Researcher: The target is a haemophore haem-binding domain-containing protein from Mycobacteriaceae: MRRGMFGVPLLATTVLMSLINAPMAAAGDNDCALLLPAADQLEAVFNEIAPRGTPPWVAAQVRAPLSPLHNLSSPPGIDLRIRSNMVASQIDNGDPYRPATPERLASDLAKARDLLVAVREWCAP

The starting binder is a nanobody: QLQLVESGGGLVQAGGSMRLSCAASRNVDIFVMGWHRQAPGKQRELVAKIVDEYPYYADSVKGRFTISRDNTKNTVYLQMNSLKVEDTAVYYCAAKISGQNPTYWGQGTQVTVSS

A model of the two together, with the target as the first chain:
């Protein structure tokens, strides 16, 4: 008589709905939950970059916010991650196929800033 | 000041297609453009928006609707395929400058999907 499990058919249905939606939730559900904190951290670091005088260790500060962003499915998030890595490599000269120059750093930084704005708007409610 | 004028709404049978257009009164290159809809007795909901070249879709329309923009014509489009009765609503064009309020709204265009 203490079977109190009487109204649980809804839970089974909810679980099935969650499973049906889980791939979309995994793919797009929390990209923004990962992207928005990373965008804030990236913006703070980008504000410390001077194309003609940024110390090489700042490259690690650019890369650190990117570590949670390895499984994105959102196109602007993927592009932000890629461009931010390009900024980091222009700071520490870490890409032999794209030698670091102040002009290339300035260009990559401007594009990364544009992508920050796009990610924030894309994720805005 | 920005004015938005929607067109292309009307009556369509379920499974059909329809294209909405939104003409802006000025250049909208720096704007986030979007479509919202409001069914009777429901709150207005985002259908789609386009941020630069990046479209975003509500789950209910993903795979069926396509947003696009032509900045040379100051126009944004919503191609709606595989329409359902549930898509019946007034559709509003919306525009905002990235990172800023307020949002500019069109007058709306009625879309009615009959079964």
């Amino acid at each position: 008589m203490r079977r109190g499990m009487f109204g649980v058919p809804l839970l089974a249905t909810t679980v099935l709905m969650s499973l049906i939606n889980a791939p979309m939730a995994a793919a797009g559900d929390n990209d923004c939950a990962l992207l928005l904190p990373a965008a804030d951290q990236l913006e703070a670091v980008f504000n410390e970059i001077a194309p003609r005088g940024t110390p090489p260790w700042v490259a690690a500060q650019v890369r650190a916010p990117l570590s949670p962003l390895h499984n994105l499915s959102s196109p602007p998030g993927i592009d932000l991650r890629i461009r931010s890595n390009m900024v980091a490599s222009q700071i520490d000269n870490g890409d032999p196929y794209r030698p670091a120059t102040p002009e290339r750093l300035a260009s990559d930084l401007a594009k990364a800033r544009d992508l920050l704005v796009a990610v924030r708007e894309w994720c805005a409610p | 000041q920005l004015q938005l004028v929607e067109s292309g709404g009307g009556l369509v049978q379920a499974g059909g297609s329809m294209r909405l257009s939104c003409a802006a009164s000025r250049n909208v290159d720096i704007f986030v453009m979007g479509w919202h809809r409001q069914a009777p007795g429901k709150q207005r909901e985002l259908v789609a928006k386009i941020v630069d070249e990046y479209p975003y879709y509500a789950d209910s329309v993903k795979g069926r609707f396509t947003i696009s923009r032509d900045n040379t014509k100051n126009t944004v489009y919503l191609q709606m395929n595989s329409l359902k009765v549930e898509d019946t609503a007034v559709y509003y064009c919306a525009a905002k400058i990235s990172g800023q309020n307020p949002t500019y709204w069109g007058q709306g265009t009625q879309v009615t999907v009959s079964s």

Where do they meet?

Modeller: At a mostly helical patch that includes target residues P75, P76, D79, L115, A118, E121 and W122, plus A124 in a loop. The nanobody's second binding loop, CDR2, supplies most of the contact, while CDR1 and CDR3 reach target E121. Numbering is sequential along each chain and follows no antibody scheme. Every structure and binding outcome here comes from computation rather than experiment.

Researcher: With that nanobody as the parent sequence, is Y54A an improvement or a regression?

Modeller: A large predicted regression. Binder Y54, in CDR2, lies against target P75, P76, D79, L115 and A118 and hydrogen-bonds to D79. Alanine offers neither ring nor hydroxyl, and the variant cannot be placed reliably on the target.

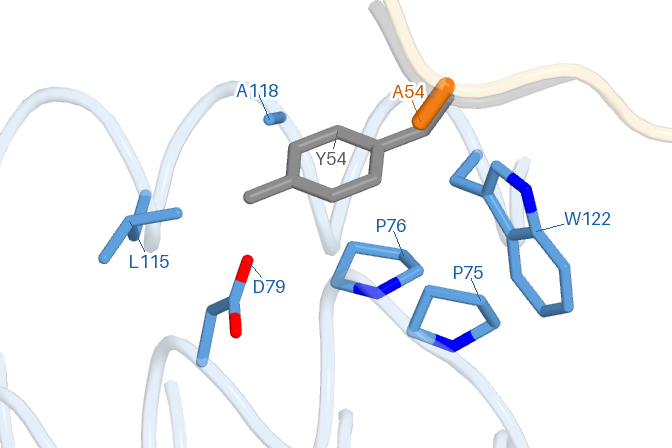
Y54A overlaid on the parent pose near target P75, P76 and D79, with the old side chain gray, the new one orange and target residues blue. Dashes in these pictures mark polar contacts in a single prediction; the text follows the consensus of the predictions, so the two can differ.

Researcher: Does K49H make a tighter or a looser binder?

Modeller: Far looser, in the prediction. Binder K49, also in CDR2, rests against target W122 and hydrogen-bonds to the backbone of E121 and A124. Histidine may be too short to reach those carbonyls, and no dependable pose emerges.

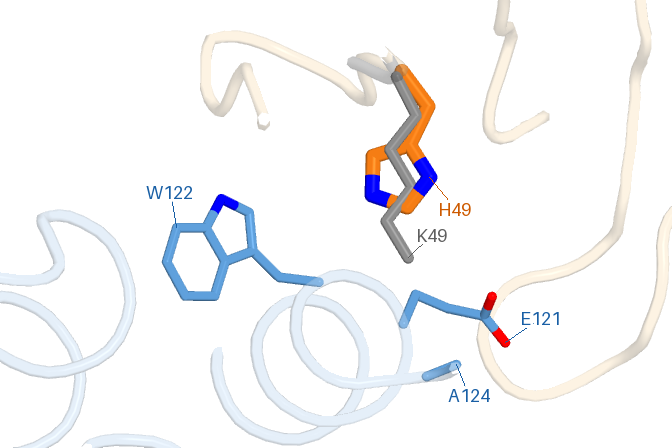
K49H overlaid on the parent pose beside target E121, W122 and A124.

Researcher: True or false: Y56Q would alter recognition of the target.

Modeller: True; predicted recognition is severely impaired. The ring of binder Y56, in CDR2, sits against target W122. Glutamine probably covers that indole poorly, though the variant's placement is too uncertain to tell.

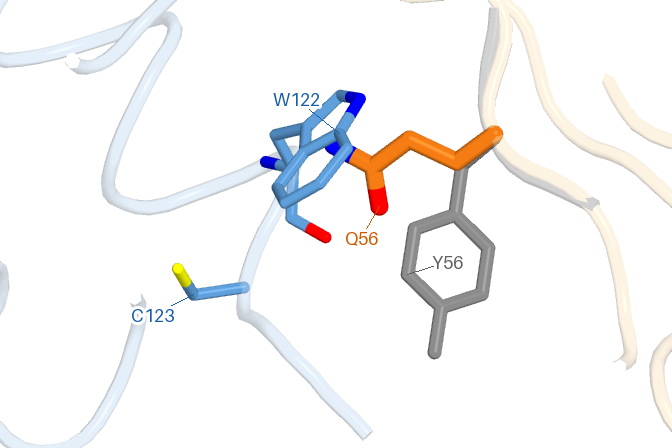
Y56Q overlaid on the parent pose beside target W122 and C123.

Researcher: What does K49M do to affinity?

Modeller: Predicted affinity falls sharply, leaving no trustworthy pose. Methionine resembles lysine's long, flexible stem but cannot donate hydrogen bonds to the target backbone. That suggests a greasy chain beside target W122 is not enough here.

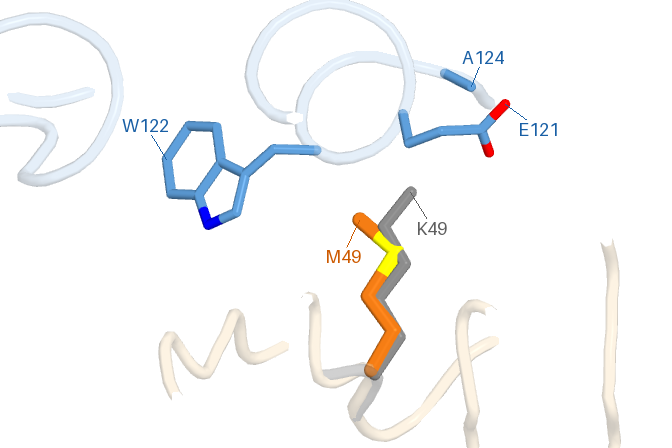
K49M overlaid on the parent pose beside target E121, W122 and A124.

Researcher: Does Y54F leave binding intact?

Modeller: No, it greatly impairs modelled binding, and the pose becomes uncertain. Phenylalanine keeps the ring and lacks only the hydroxyl, which points to the hydrogen bond with target D79 as an important part of tyrosine's role.

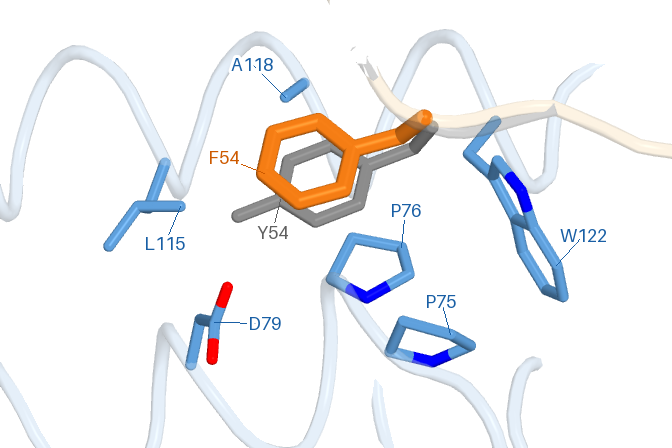
Y54F overlaid on the parent pose near target P75, P76 and D79.

Researcher: How does Y54P stack up against the parent sequence?

Modeller: Far behind on predicted binding, with no convincing pose. Proline's small ring is unlikely to span the surface from target P75 to L115, offers D79 no donor, and may also distort CDR2.

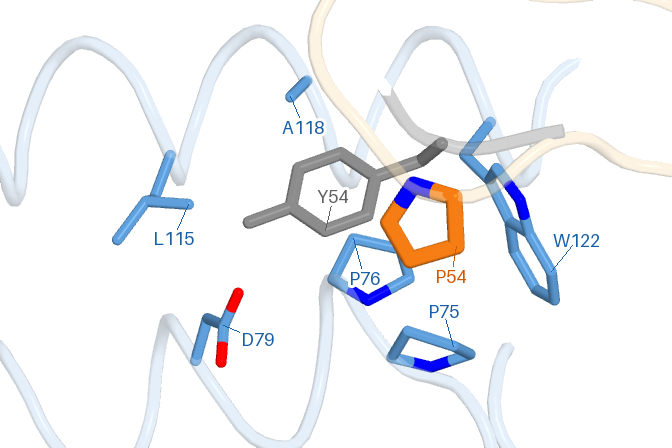
Y54P overlaid on the parent pose near target P75, D79 and L115.

Researcher: Is Y54I a step forward or back?

Modeller: A long step back, as computed. The nanobody adopts a different pose, in which its I54 only grazes target R104. Hydrophobic bulk alone apparently cannot replace tyrosine's fit around target P75, P76 and D79.

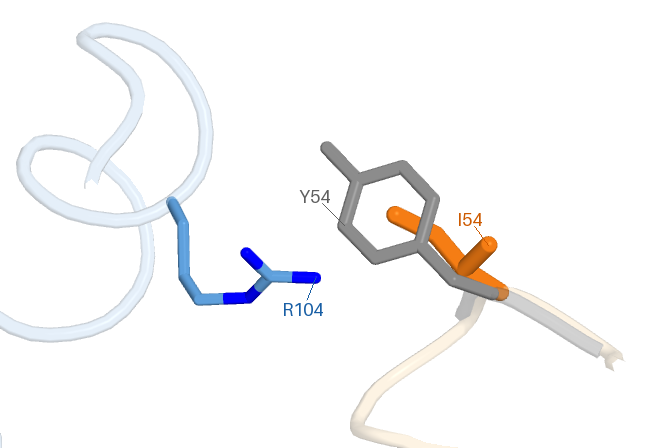
Y54I near target R104, with the parent binder overlaid on the new pose.

Researcher: Is the K96R variant tighter or looser?

Modeller: Neither; predicted affinity about matches the parent sequence, which keeps lysine. Binder K96, in CDR3, forms a salt bridge with target E121, and so does arginine. Either positive group seems to serve.

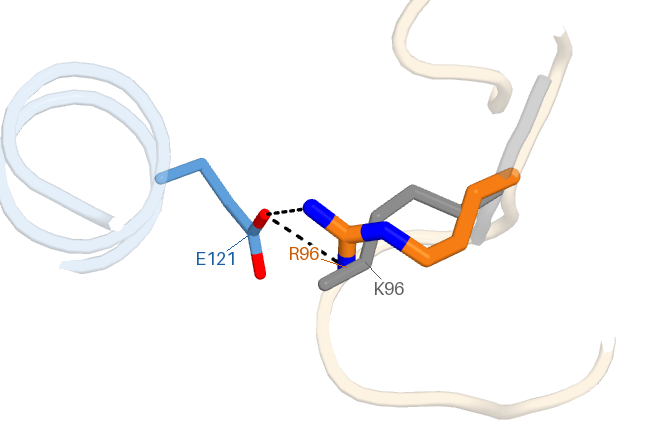
K96R beside target E121.

Researcher: K49R would alter recognition. True?

Modeller: True; recognition is expected to suffer badly, and no reliable pose remains. Arginine preserves the charge, but its broad, flat tip may not fit where lysine's compact ammonium group meets the backbone of target E121 and A124.

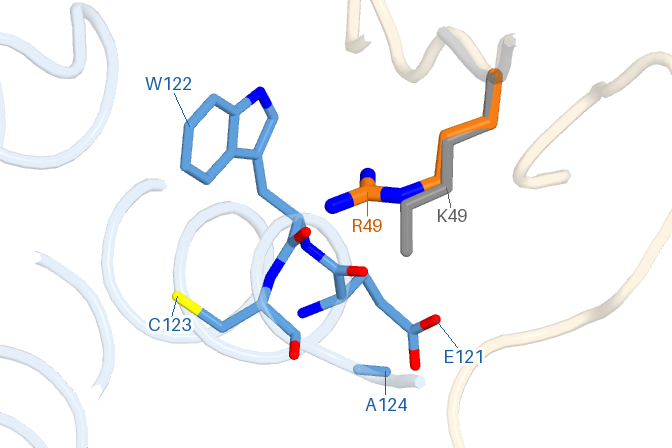
K49R overlaid on the parent pose beside target E121, W122, C123 and A124.

Researcher: Evaluate the effect of F31I on affinity.

Modeller: Predicted affinity increases, and F31I joins the parent sequence. In CDR1, binder F31 has no lasting target contact, whereas isoleucine brushes target V117 and E121. Binder K96 now also leans on E121. Meanwhile, binder S98 and G99 lose their contacts with that glutamate, and binder P55 loses its backbone hydrogen bond to target W122. The smaller, branched side chain may sit more comfortably, but these mixed changes do not clearly explain the gain.

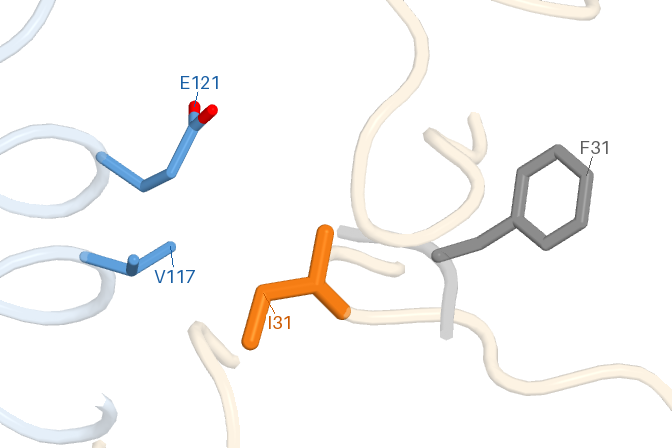
F31I beside target V117 and E121.

Researcher: Does Y56K leave binding intact?

Modeller: Yes, and it improves predicted binding, so the mutation is carried forward. Like tyrosine, lysine lies against target W122, and it adds a hydrogen bond to that residue's backbone. A hydrocarbon stem ending in a donor plausibly lets it do both jobs.

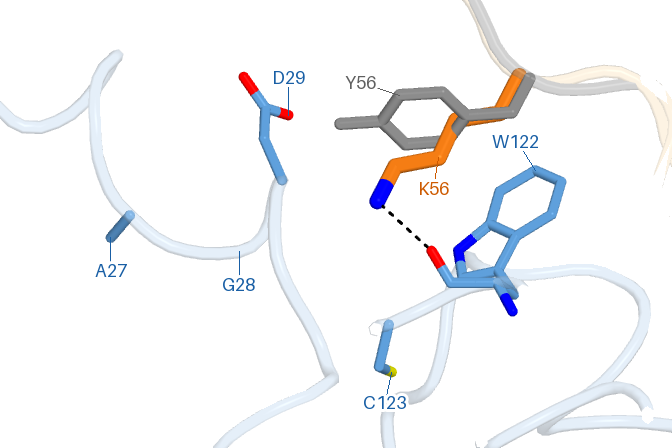
Y56K near target D29, W122 and C123.

Researcher: How does P55A compare with the parent sequence?

Modeller: Roughly level in the prediction, so proline stays. Either residue at this CDR2 position only skims target W122, suggesting that the side chain contributes little.

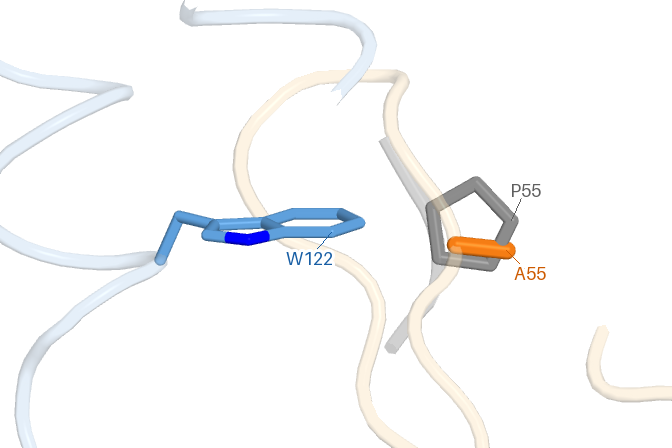
P55A beside target W122.

Researcher: Is S98R an improvement or a regression?

Modeller: A predicted improvement, and it enters the parent sequence. Neither serine nor arginine at this CDR3 position touches the target consistently, and binder Y54 loses its packing against target A118, so the contacts do not explain the gain. Longer-range attraction to the target's acidic residues is one possibility.

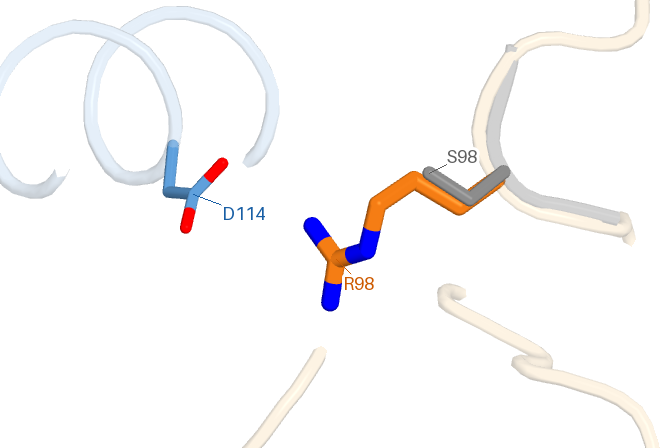
S98R with target D114.

Researcher: Does Y54R tighten or loosen binding?

Modeller: It loosens predicted binding greatly. Arginine still lies against target P75 and P76, trades L115 for W122, and forms a salt bridge with D79. Binder R98 gains a salt bridge to target D114, while binder P55 loses its backbone bond to W122, which the current parent makes again. The new charge pairs apparently cannot make up for tyrosine's ring and hydroxyl.

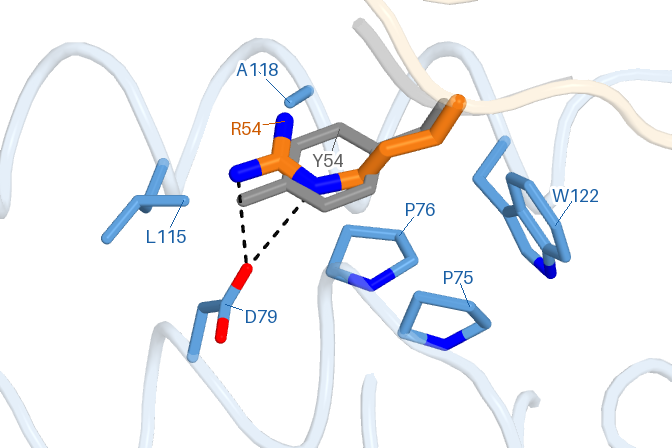
Y54R among target P75, P76, D79, L115 and W122.

Researcher: True or false: I31P would alter recognition.

Modeller: True; modelled recognition is impaired. In the current parent, binder I31 nestles against target V117, while proline makes no persistent contact. Losing that hydrophobic pairing is the likely cost.

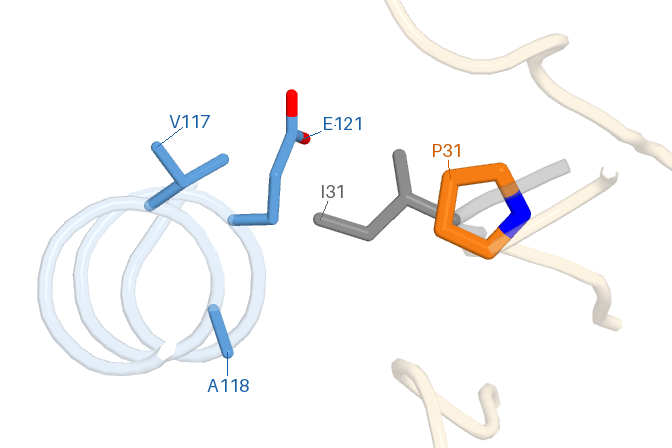
I31P near target V117, A118 and E121.

Researcher: What is the effect of K49V on affinity?

Modeller: Computed affinity drops steeply. Binder K49 now hydrogen-bonds to the backbone of target E121, W122 and A124 and lies along W122; valine seems too short to do either. Binder Y54 gains contact with W122, and binder P55 loses its backbone bond there.

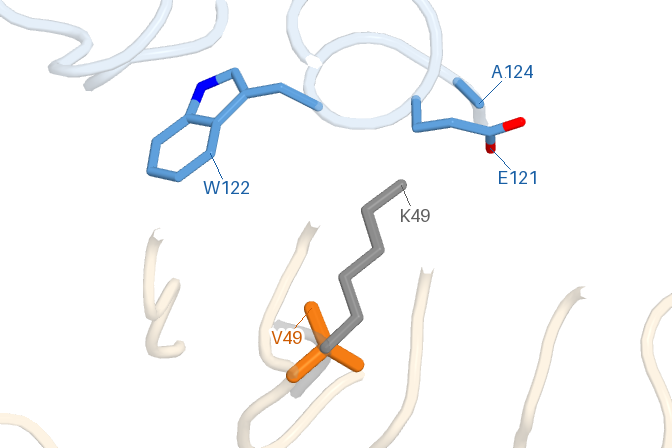
K49V near target E121, W122 and A124.

Researcher: Does K56G leave binding intact?

Modeller: No, predicted binding weakens. In this parent, binder K56 forms a salt bridge with target D29 as well as packing against W122 and bonding to its backbone. Glycine hardly reaches W122, which probably accounts for the decline. Again, binder Y54 picks up contact with that tryptophan and binder P55 loses its bond to it.

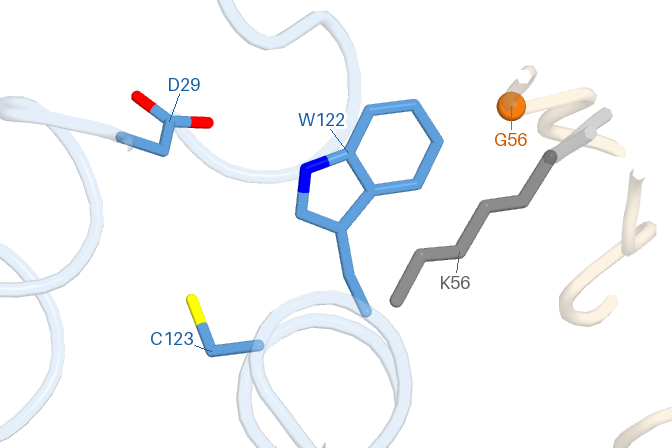
K56G near target D29, W122 and C123.

Researcher: How does P55L stack up against the parent sequence?

Modeller: About level on predicted binding, so proline is kept. The backbone of binder P55 hydrogen-bonds to target W122, whereas leucine only brushes that residue, and binder Y54 regains its packing against target A118. As with alanine, the side chain here seems to matter little.

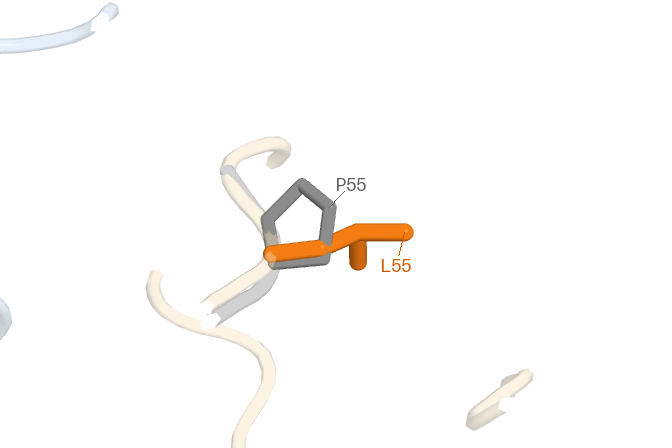
P55L, with no target residue close enough to be drawn.

Researcher: Is K56Y an improvement or a regression?

Modeller: Neither; it is predicted to perform on par, so lysine stays. Tyrosine keeps the packing against target W122 without the backbone bond or the D29 salt bridge, suggesting that packing matters most. Lysine comes out ahead in the earlier trial, before S98R, and the contacts do not explain why that advantage is absent here.

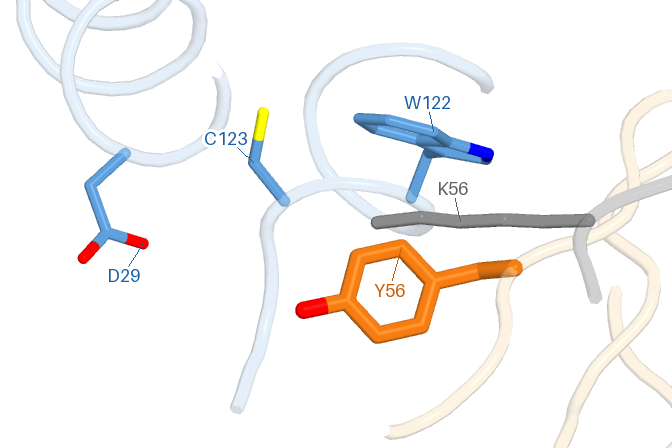
K56Y near target D29, W122 and C123.

Researcher: Which design is best overall?

Modeller: F31I/Y56K/S98R, which has a confidently modelled interface and is predicted to bind far better than the start. Its sequence is: QLQLVESGGGLVQAGGSMRLSCAASRNVDIIVMGWHRQAPGKQRELVAKIVDEYPKYADSVKGRFTISRDNTKNTVYLQMNSLKVEDTAVYYCAAKIRGQNPTYWGQGTQVTVSS

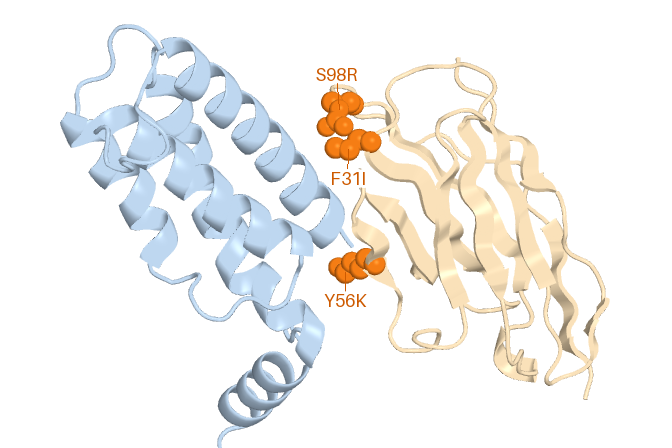
The whole final complex, with the target pale blue, the binder pale orange and the F31I/Y56K/S98R side chains as orange spheres.

Researcher: What does this target want from a binder?

Modeller: The predictions favor two anchors in CDR2. One is tyrosine at binder position 54, with its ring against target P75, P76 and L115 and its hydroxyl bonded to D79. The other is lysine at binder position 49, reaching the backbone of target E121, W122 and A124. Every replacement tried at either position fares far worse, so even conservative swaps such as Y54F and K49R are best avoided.

Around those anchors, the predictions favor a side chain at binder position 56 that can lie along target W122: lysine or tyrosine rather than glutamine or glycine. At binder position 31, isoleucine against target V117 is preferred to phenylalanine or proline. In CDR3, lysine or arginine at 96 pairs with target E121, and arginine at 98 is favored over serine without a lasting contact to explain it. Binder position 55 tolerates proline, alanine or leucine. Binder V32 and V51 also rest against target E121, and V51 against A118 and W122 too, but no trial tests what those two positions need.